# Mutating a minibinder against a Pseudonocardia DUF3558 protein

The starting design is a 66-residue helical minibinder that lays its first helix across the strands of its target, a DUF3558 domain-containing protein from Pseudonocardia.

Target sequence: MLVPAARRTVLGVVSAAAIVGLTSCMSQSPDSAGDPALPARPAAVDVGGRHPCELLDTAQRSDLDLRDGKVDDATIGDLPAPTCGYLGSDETVDVNLQFIPVPVSRLLSDPRAVPIDVAGYRAAETVYPSGSYPSCEVGVDIDDSTSLRAQAMATSSNLQRSGMTDSDLCARARAVVSAALSSLLHH

Starting binder: NQELKDAIRTLFRRAQFNEEGDKKPVYEAFLKEAKEILKLIKAGLGTEEDLKDVKEFIKELEDYLS

Computed backbone of the complex, before any changes:
């Protein structure tokens, strides 16, 4: 596990630097990197006070190879990050599903992040292949201050021993967050 | 022992979501829990693979905290 905190600390530092550099050009700022506009959300997402553990029903968990979720809330900085923890049923991948107080635009400021779309919503996909605990996370743009995020992690200290590739981890994170987003959109 | 396996996996999963602010108290708590799990592995409740995985996790936490 190259420390997940170090990865996230790097994201925070980059975001702060970008903010300082961008706030005052009165003339046309040719080629200035501003915050890129995100594509419009296809529909508003209403969390409705739901916890991430409420987003995947039994059929979805079975399709995603997940055991029952456990409430396991975190904080990011001083802000709550409601979290549902899942152990994978076949013991190859474990997952966190979260509402994080970080907008997708800030996730995308990480140079390792790849912009993708999940059901027409912009998302940030970041793989962490290093160390004993490779992982992939996908954060989806659900509102201006919040992302819906899945983090998928190989269950062993060595990805090859578990049989998972970085691509497999990212596919799992995308599948989980896509199912969770579908539940937010359809009730 | 399945309970021990689940505890190891839960600990490693938690380490993925604590990412901003002062990480030292969080990582000290993870280190304490990992050392308790290590005692159970050494008492015969875990496998050689469990031993290797938890020792690597402890080393990474100690490297961060140093």
């Amino acid at each position: 596990m190259l420390v997940p905190a170090a990865r996230r600390t790097v994201l925070g530092v980059v975001s702060a630097a970008a903010i300082v550099g961008l706030t005052s050009c009165m003339s046309q700022s040719p080629d200035s990197a501003g915050d890129p506009a995100l594509p419009a959300r296809p529909a508003a997402v209403d969390v409705g006070g739901r916890h991430p553990c409420e987003l995947l029903d039994t059929a979805q968990r079975s399709d995603l190879d997940l055991r029952d979720g456990k409430v396991d809330d975190a904080t990011i900085g001083d802000l709550p990050a409601p979290t549902c923890g899942y152990l994978g049923s076949d013991e190859t991948v474990d997952v966190n599903l979260q509402f994080i107080p970080v907008p997708v635009s800030r996730l995308l400021s990480d140079p390792r992040a790849v912009p993708i779309d999940v059901a027409g919503y912009r998302a940030a996909e970041t793989v962490y292949p290093s160390g004993s605990y490779p992982s992939c996370e996908v954060g989806v743009d659900i509102d201006d201050s919040t992302s819906l995020r899945a983090q998928a992690m190989a269950t062993s200290s060595n990805l090859q021993r578990s049989g998972m590739t970085d691509s497999d981890l990212c596919a799992r994170a995308r599948a989980v967050v896509s199912a969770a987003l579908s539940s937010l959109l359809h009730h | 022992n399945q309970e021990l396996k689940d505890a190891i996996r839960t600990l490693f999963r938690r380490a993925q979501f604590n990412e901003e602010g002062d990480k030292k108290p969080v990582y000290e708590a993870f280190l304490k829990e990992a050392k308790e799990i290590l005692k159970l592995i050494k008492a015969g409740l875990g496998t050689e693979e469990d031993l290797k995985d938890v020792k690597e996790f402890i080393k990474e936490l100690e490297d961060y905290l140093s």

Binder D6, R9, R13 and R14 form salt bridges with a charged target patch comprising R67, D72, E91 and D94. Binder F12 rests against target Y133, while E60 in helix 3 hydrogen-bonds to target S132.

All structures here are predicted, and every binding outcome is computed from them rather than measured. Each candidate adds one binder mutation to the baseline, the best design so far.

## F17A

F17, in helix 1, lies against target A74, T83 and N96. What does trimming it to alanine do?

Prediction: Computed affinity rises sharply, and F17A joins the baseline. A17 makes a backbone hydrogen bond with target Q98, binder N18 reaches target A74, and binder E19 pairs backbones with target T75. Removing the ring probably lets the binder settle closer.

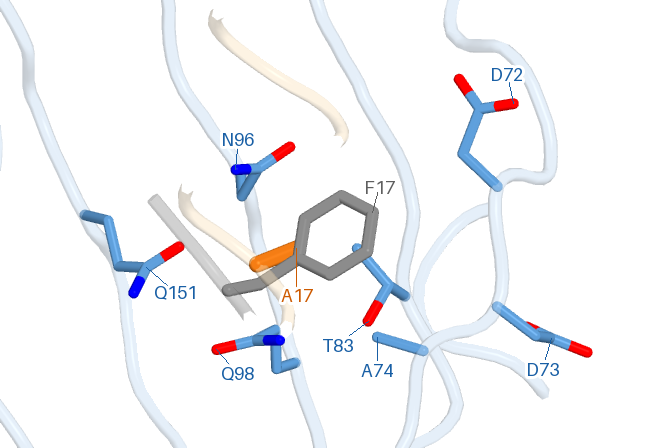
F17A near target A74, T83 and Q98, with the old side chain gray, the new one orange and target residues blue. Throughout, dashed lines are the polar contacts of just the one model drawn; the text goes by what most predictions agree on, which may be fewer bonds.

## R13H

R13, in helix 1, forms a salt bridge with target D72, hydrogen-bonds to N96 and touches G85, V95 and M153. How does histidine compare?

Prediction: The mutation is computed to be unfavorable. Histidine keeps the bonds to target N96 but loses D72 and V95, probably because it is shorter and mostly uncharged.

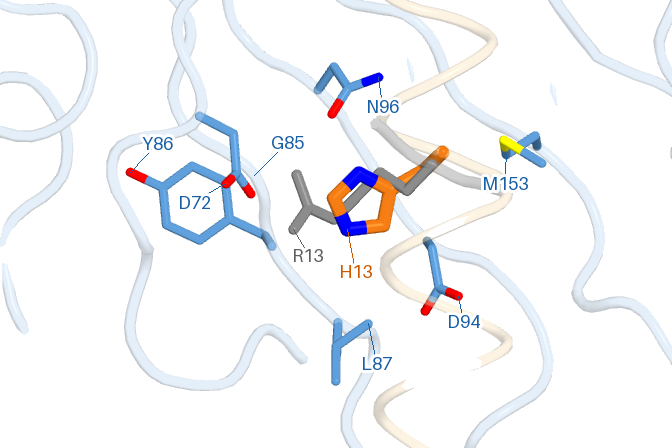
R13H beside target D72, G85 and N96.

## R13E

What if the same arginine, the partner of target D72, becomes glutamate?

Prediction: Modelled affinity falls steeply, and no reliable binding pose emerges. Repulsion from target D72 and nearby D94 is a plausible cause.

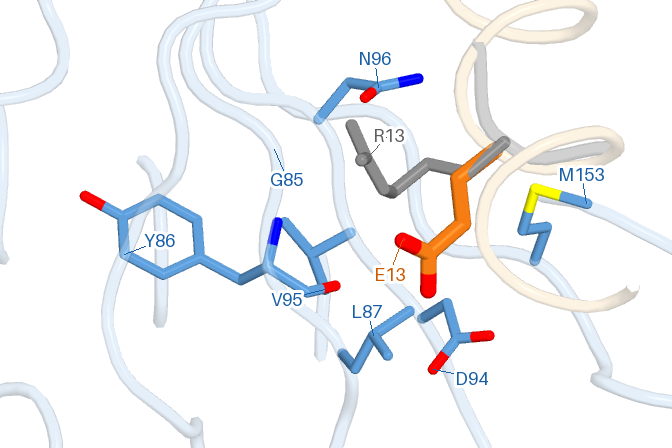
R13E overlaid on the baseline pose, near target D94 and N96.

## F12W

F12, in helix 1, leans on target Y133. What follows from tryptophan's larger ring?

Prediction: Computed affinity falls. W12 adds contacts with target P4 and M153, but hydrogen bonds from binder Q16 to target S135 and binder D53 to target Y133 disappear. The bulk may disturb its neighbors.

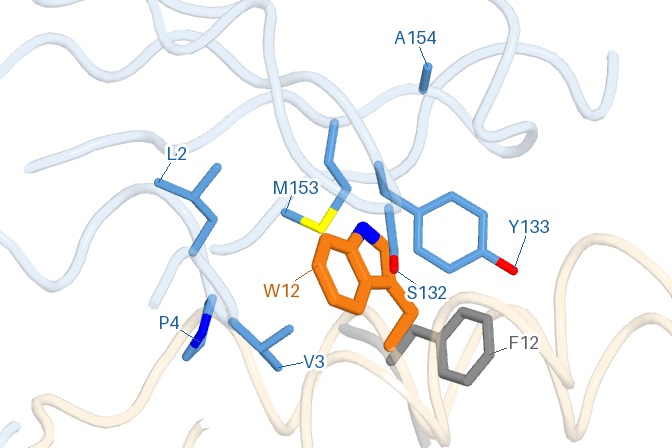
F12W among target P4, Y133 and M153.

## N18M

Loop residue N18 touches target A74 and hydrogen-bonds to the T75 backbone. How does methionine fare?

Prediction: This candidate is computed to be unfavorable. Methionine touches both target residues but loses the hydrogen bond, which packing apparently cannot replace.

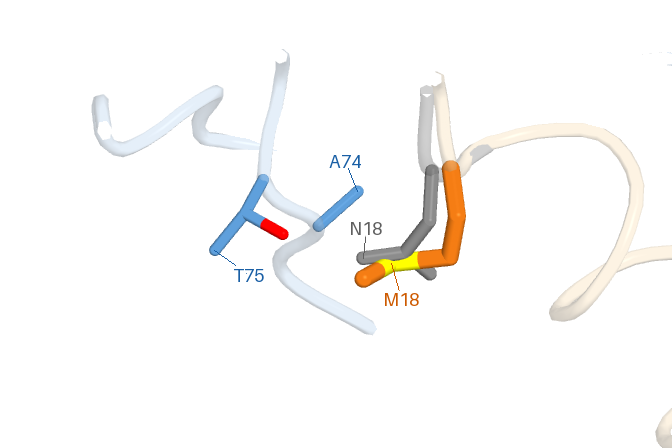
N18M beside target A74 and T75.

## E19H

In the same loop, E19 pairs backbones with target T75, touches I76 and forms a salt bridge with R149. What does histidine change?

Prediction: Expected affinity holds steady, and the baseline stays. The binder shifts, H19 hydrogen-bonds to target E137, and binder E20 takes over the salt bridge, perhaps compensating.

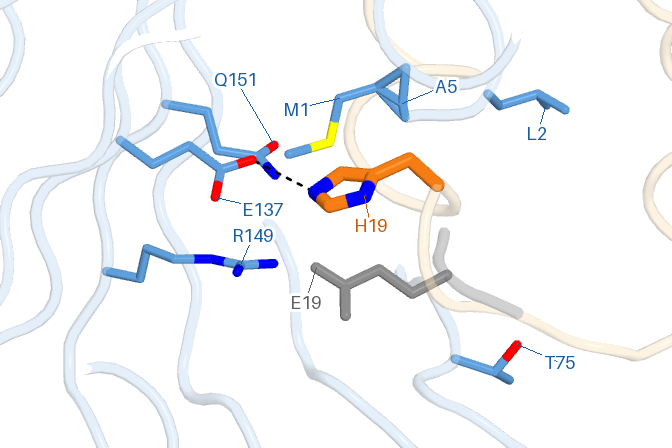
E19H near target T75, E137 and R149.

## K23A

Loop residue K23 has no lasting target contact. What happens with alanine?

Prediction: Modelled affinity is essentially unchanged. Alanine makes no steady contact either, suggesting that this position lies outside the interface.

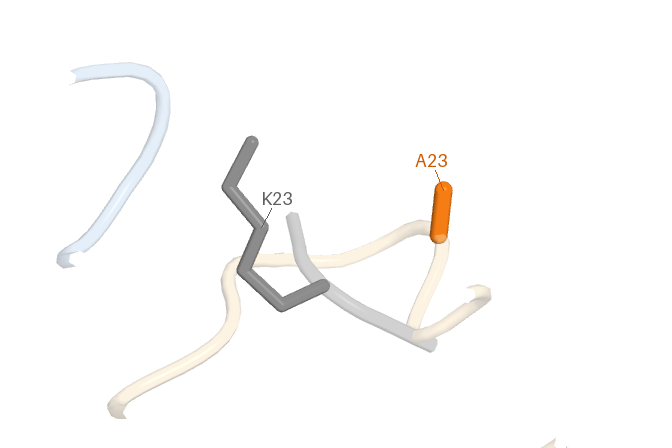
K23A with the old binder overlaid on the new pose and no target residue close enough to draw.

## N18S

N18 contacts target A74 and the T75 backbone. What is the effect of a smaller serine?

Prediction: The mutation is computed to be neutral and is not kept. Serine gives up target A74 but retains the hydrogen bond to T75. Together with N18M, this suggests that the bond matters more than the packing.

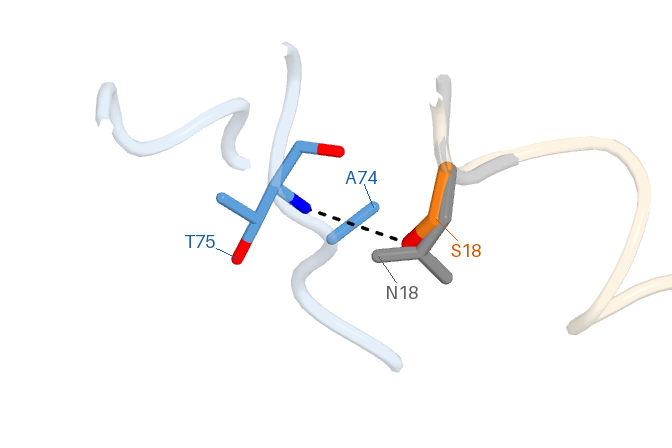
N18S beside target A74 and T75.

## E20M

Loop residue E20 only grazes target R8 and G77. What does a nonpolar methionine do here?

Prediction: Computed affinity falls. M20 rests against target L11, and the contacts do not explain the decline.

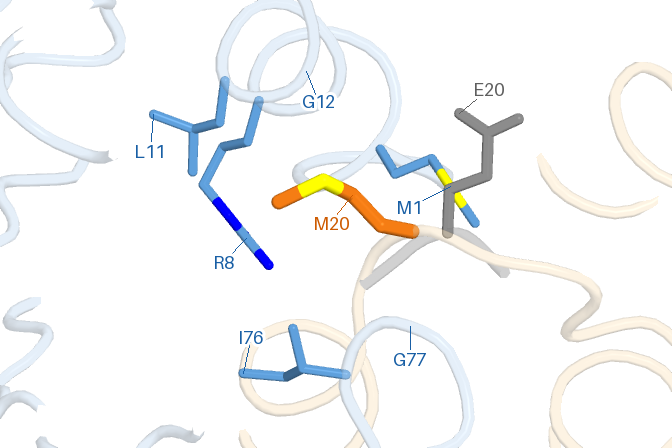
E20M near target R8, L11 and G77.

## A17R

A17 makes a backbone hydrogen bond with target Q98. How does arginine fare at this end of helix 1?

Prediction: It is computed to be unfavorable. R17 gains a salt bridge with target D72 and hydrogen bonds to the D72 and D73 backbones, but the Q98 bond goes and binder N18 leaves target A74. As with phenylalanine, bulk probably prevents a close approach.

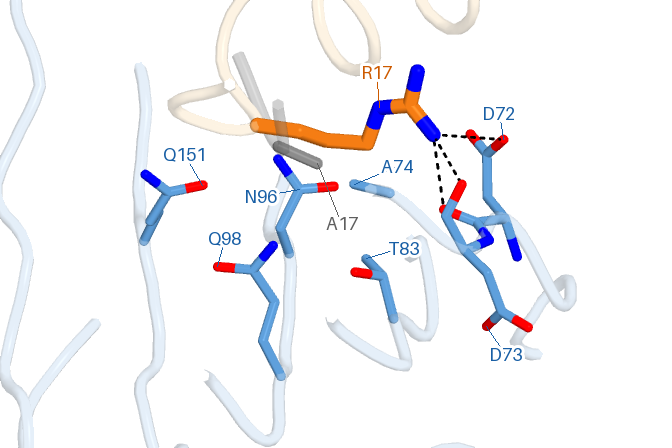
A17R among target D72, D73, A74 and Q98.

## A17K

What if lysine instead replaces this alanine beside target Q98?

Prediction: Modelled affinity falls sharply. Lysine also reaches target D72 and D73, but the pose shifts, and binder E19 loses its backbone pairing with target T75. Position 17 again appears to need a small residue.

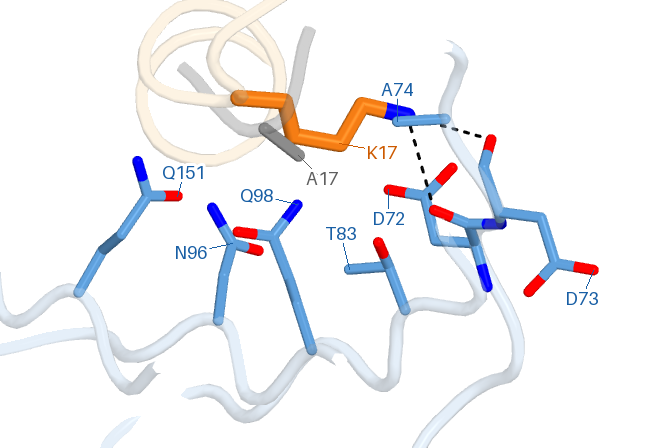
A17K among target D72, D73, A74 and Q98.

## E56M

E56, in helix 3, hydrogen-bonds to target S132. What comes of exchanging it for methionine?

Prediction: Computed affinity rises, and E56M joins F17A in the baseline. M56 lies against target G131 and S132. Binder F12 and Q16 gain hydrogen bonds with target Y133, F12 through a backbone contact, while binder D53 loses its own. A flexible nonpolar chain may seat this target loop better.

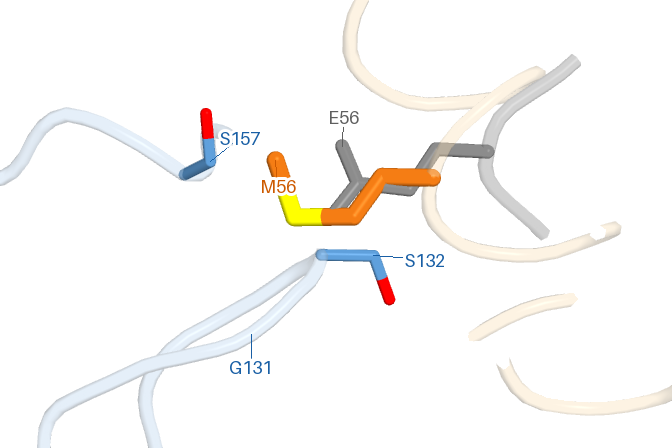
E56M beside target G131, S132 and S157.

## L61F

L61, in helix 3, touches target L2. How does phenylalanine compare?

Prediction: The mutation is computed to be strongly unfavorable. F61 merely brushes target M1, the binder shifts, and its F12 and Q16 lose their hydrogen bonds with target Y133. The rigid ring may fit poorly in leucine's space.

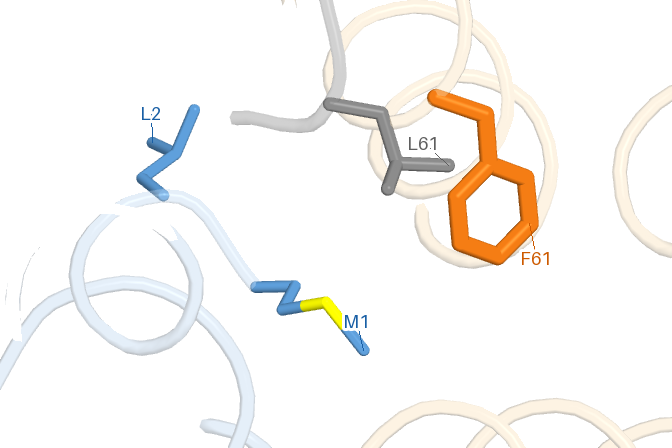
L61F near target M1 and L2.

## D53Y

D53, in helix 3, now hydrogen-bonds to the side chain and backbone of target S157. What does tyrosine do?

Prediction: Expected affinity falls. Y53 trades those bonds for packing against target S156, and binder F12 and Q16 lose their bonds with target Y133. A short hydrogen-bond acceptor probably suits this polar loop better.

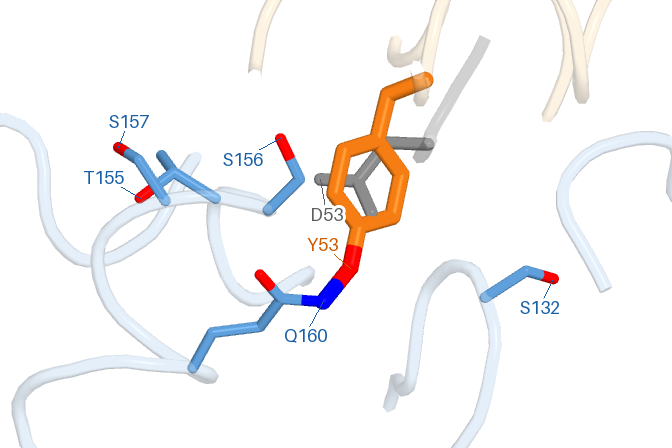
D53Y near target S156 and S157.

## Q16L

Q16, in helix 1, hydrogen-bonds with target R7, Y133, E137 and Q151 and touches M153. What happens with leucine?

Prediction: Modelled affinity stays about level, so Q16 remains. Leucine loses the hydrogen bonds but still sits against target Y133, Q151 and M153. New contacts, including backbone pairing between binder E20 and target G77, may offset losses here and nearby.

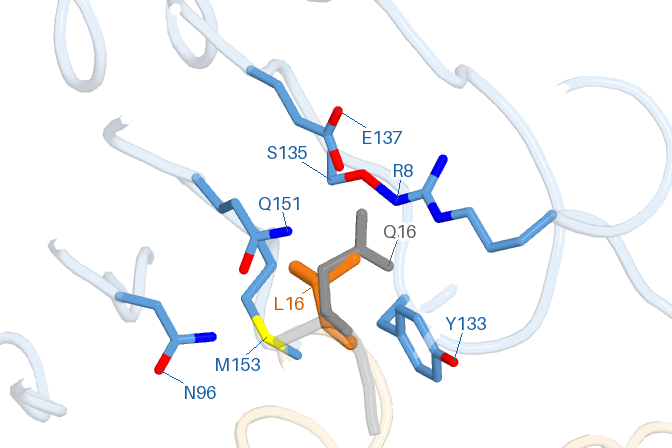
Q16L among target Y133, E137, Q151 and M153.

## E49F

E49, in helix 3, hydrogen-bonds to target S156 and forms a salt bridge with R161. How does phenylalanine fare?

Prediction: This candidate is computed to be neutral and is not carried forward. F49 lies against target R161 and binder M56 reaches target S157, so packing may balance the lost polar contacts.

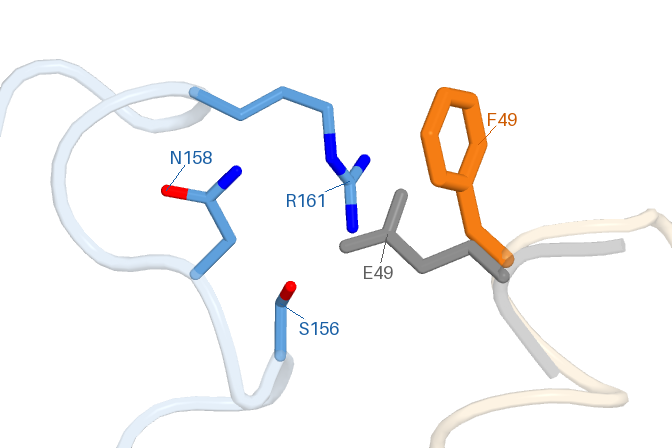
E49F near target S156, N158 and R161.

## The final design and what the target wants

The best design overall is F17A+E56M, with a confidently modelled interface and much higher predicted affinity than the start.

Final binder: NQELKDAIRTLFRRAQANEEGDKKPVYEAFLKEAKEILKLIKAGLGTEEDLKDVKMFIKELEDYLS

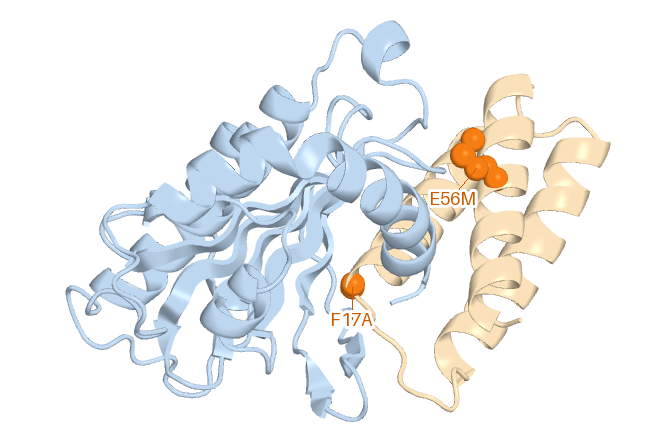
The final complex, with the target pale blue, the binder pale orange and the side chains of binder A17 and M56 as orange spheres.

In helix 1, the predictions favor arginine at 13 facing target D72 and N96, phenylalanine over tryptophan at 12, and a small alanine at 17, which seems to bring the following loop against the target strand at T75. In that loop, position 18 does best with a compact hydrogen-bonding residue such as asparagine or serine.

In helix 3, they favor aspartate at 53 for target S157, methionine at 56 against target G131 and S132, and leucine at 61 against target L2. Binder positions 16, 19, 23 and 49 each tolerate the one substitution tried, while the salt bridges of binder D6, R9 and R14 remain untested.

The predictions argue most strongly against negative charge at binder position 13, bulk at 17 and phenylalanine at 61. They also disfavor methionine at 18 or 20 and tyrosine at 53.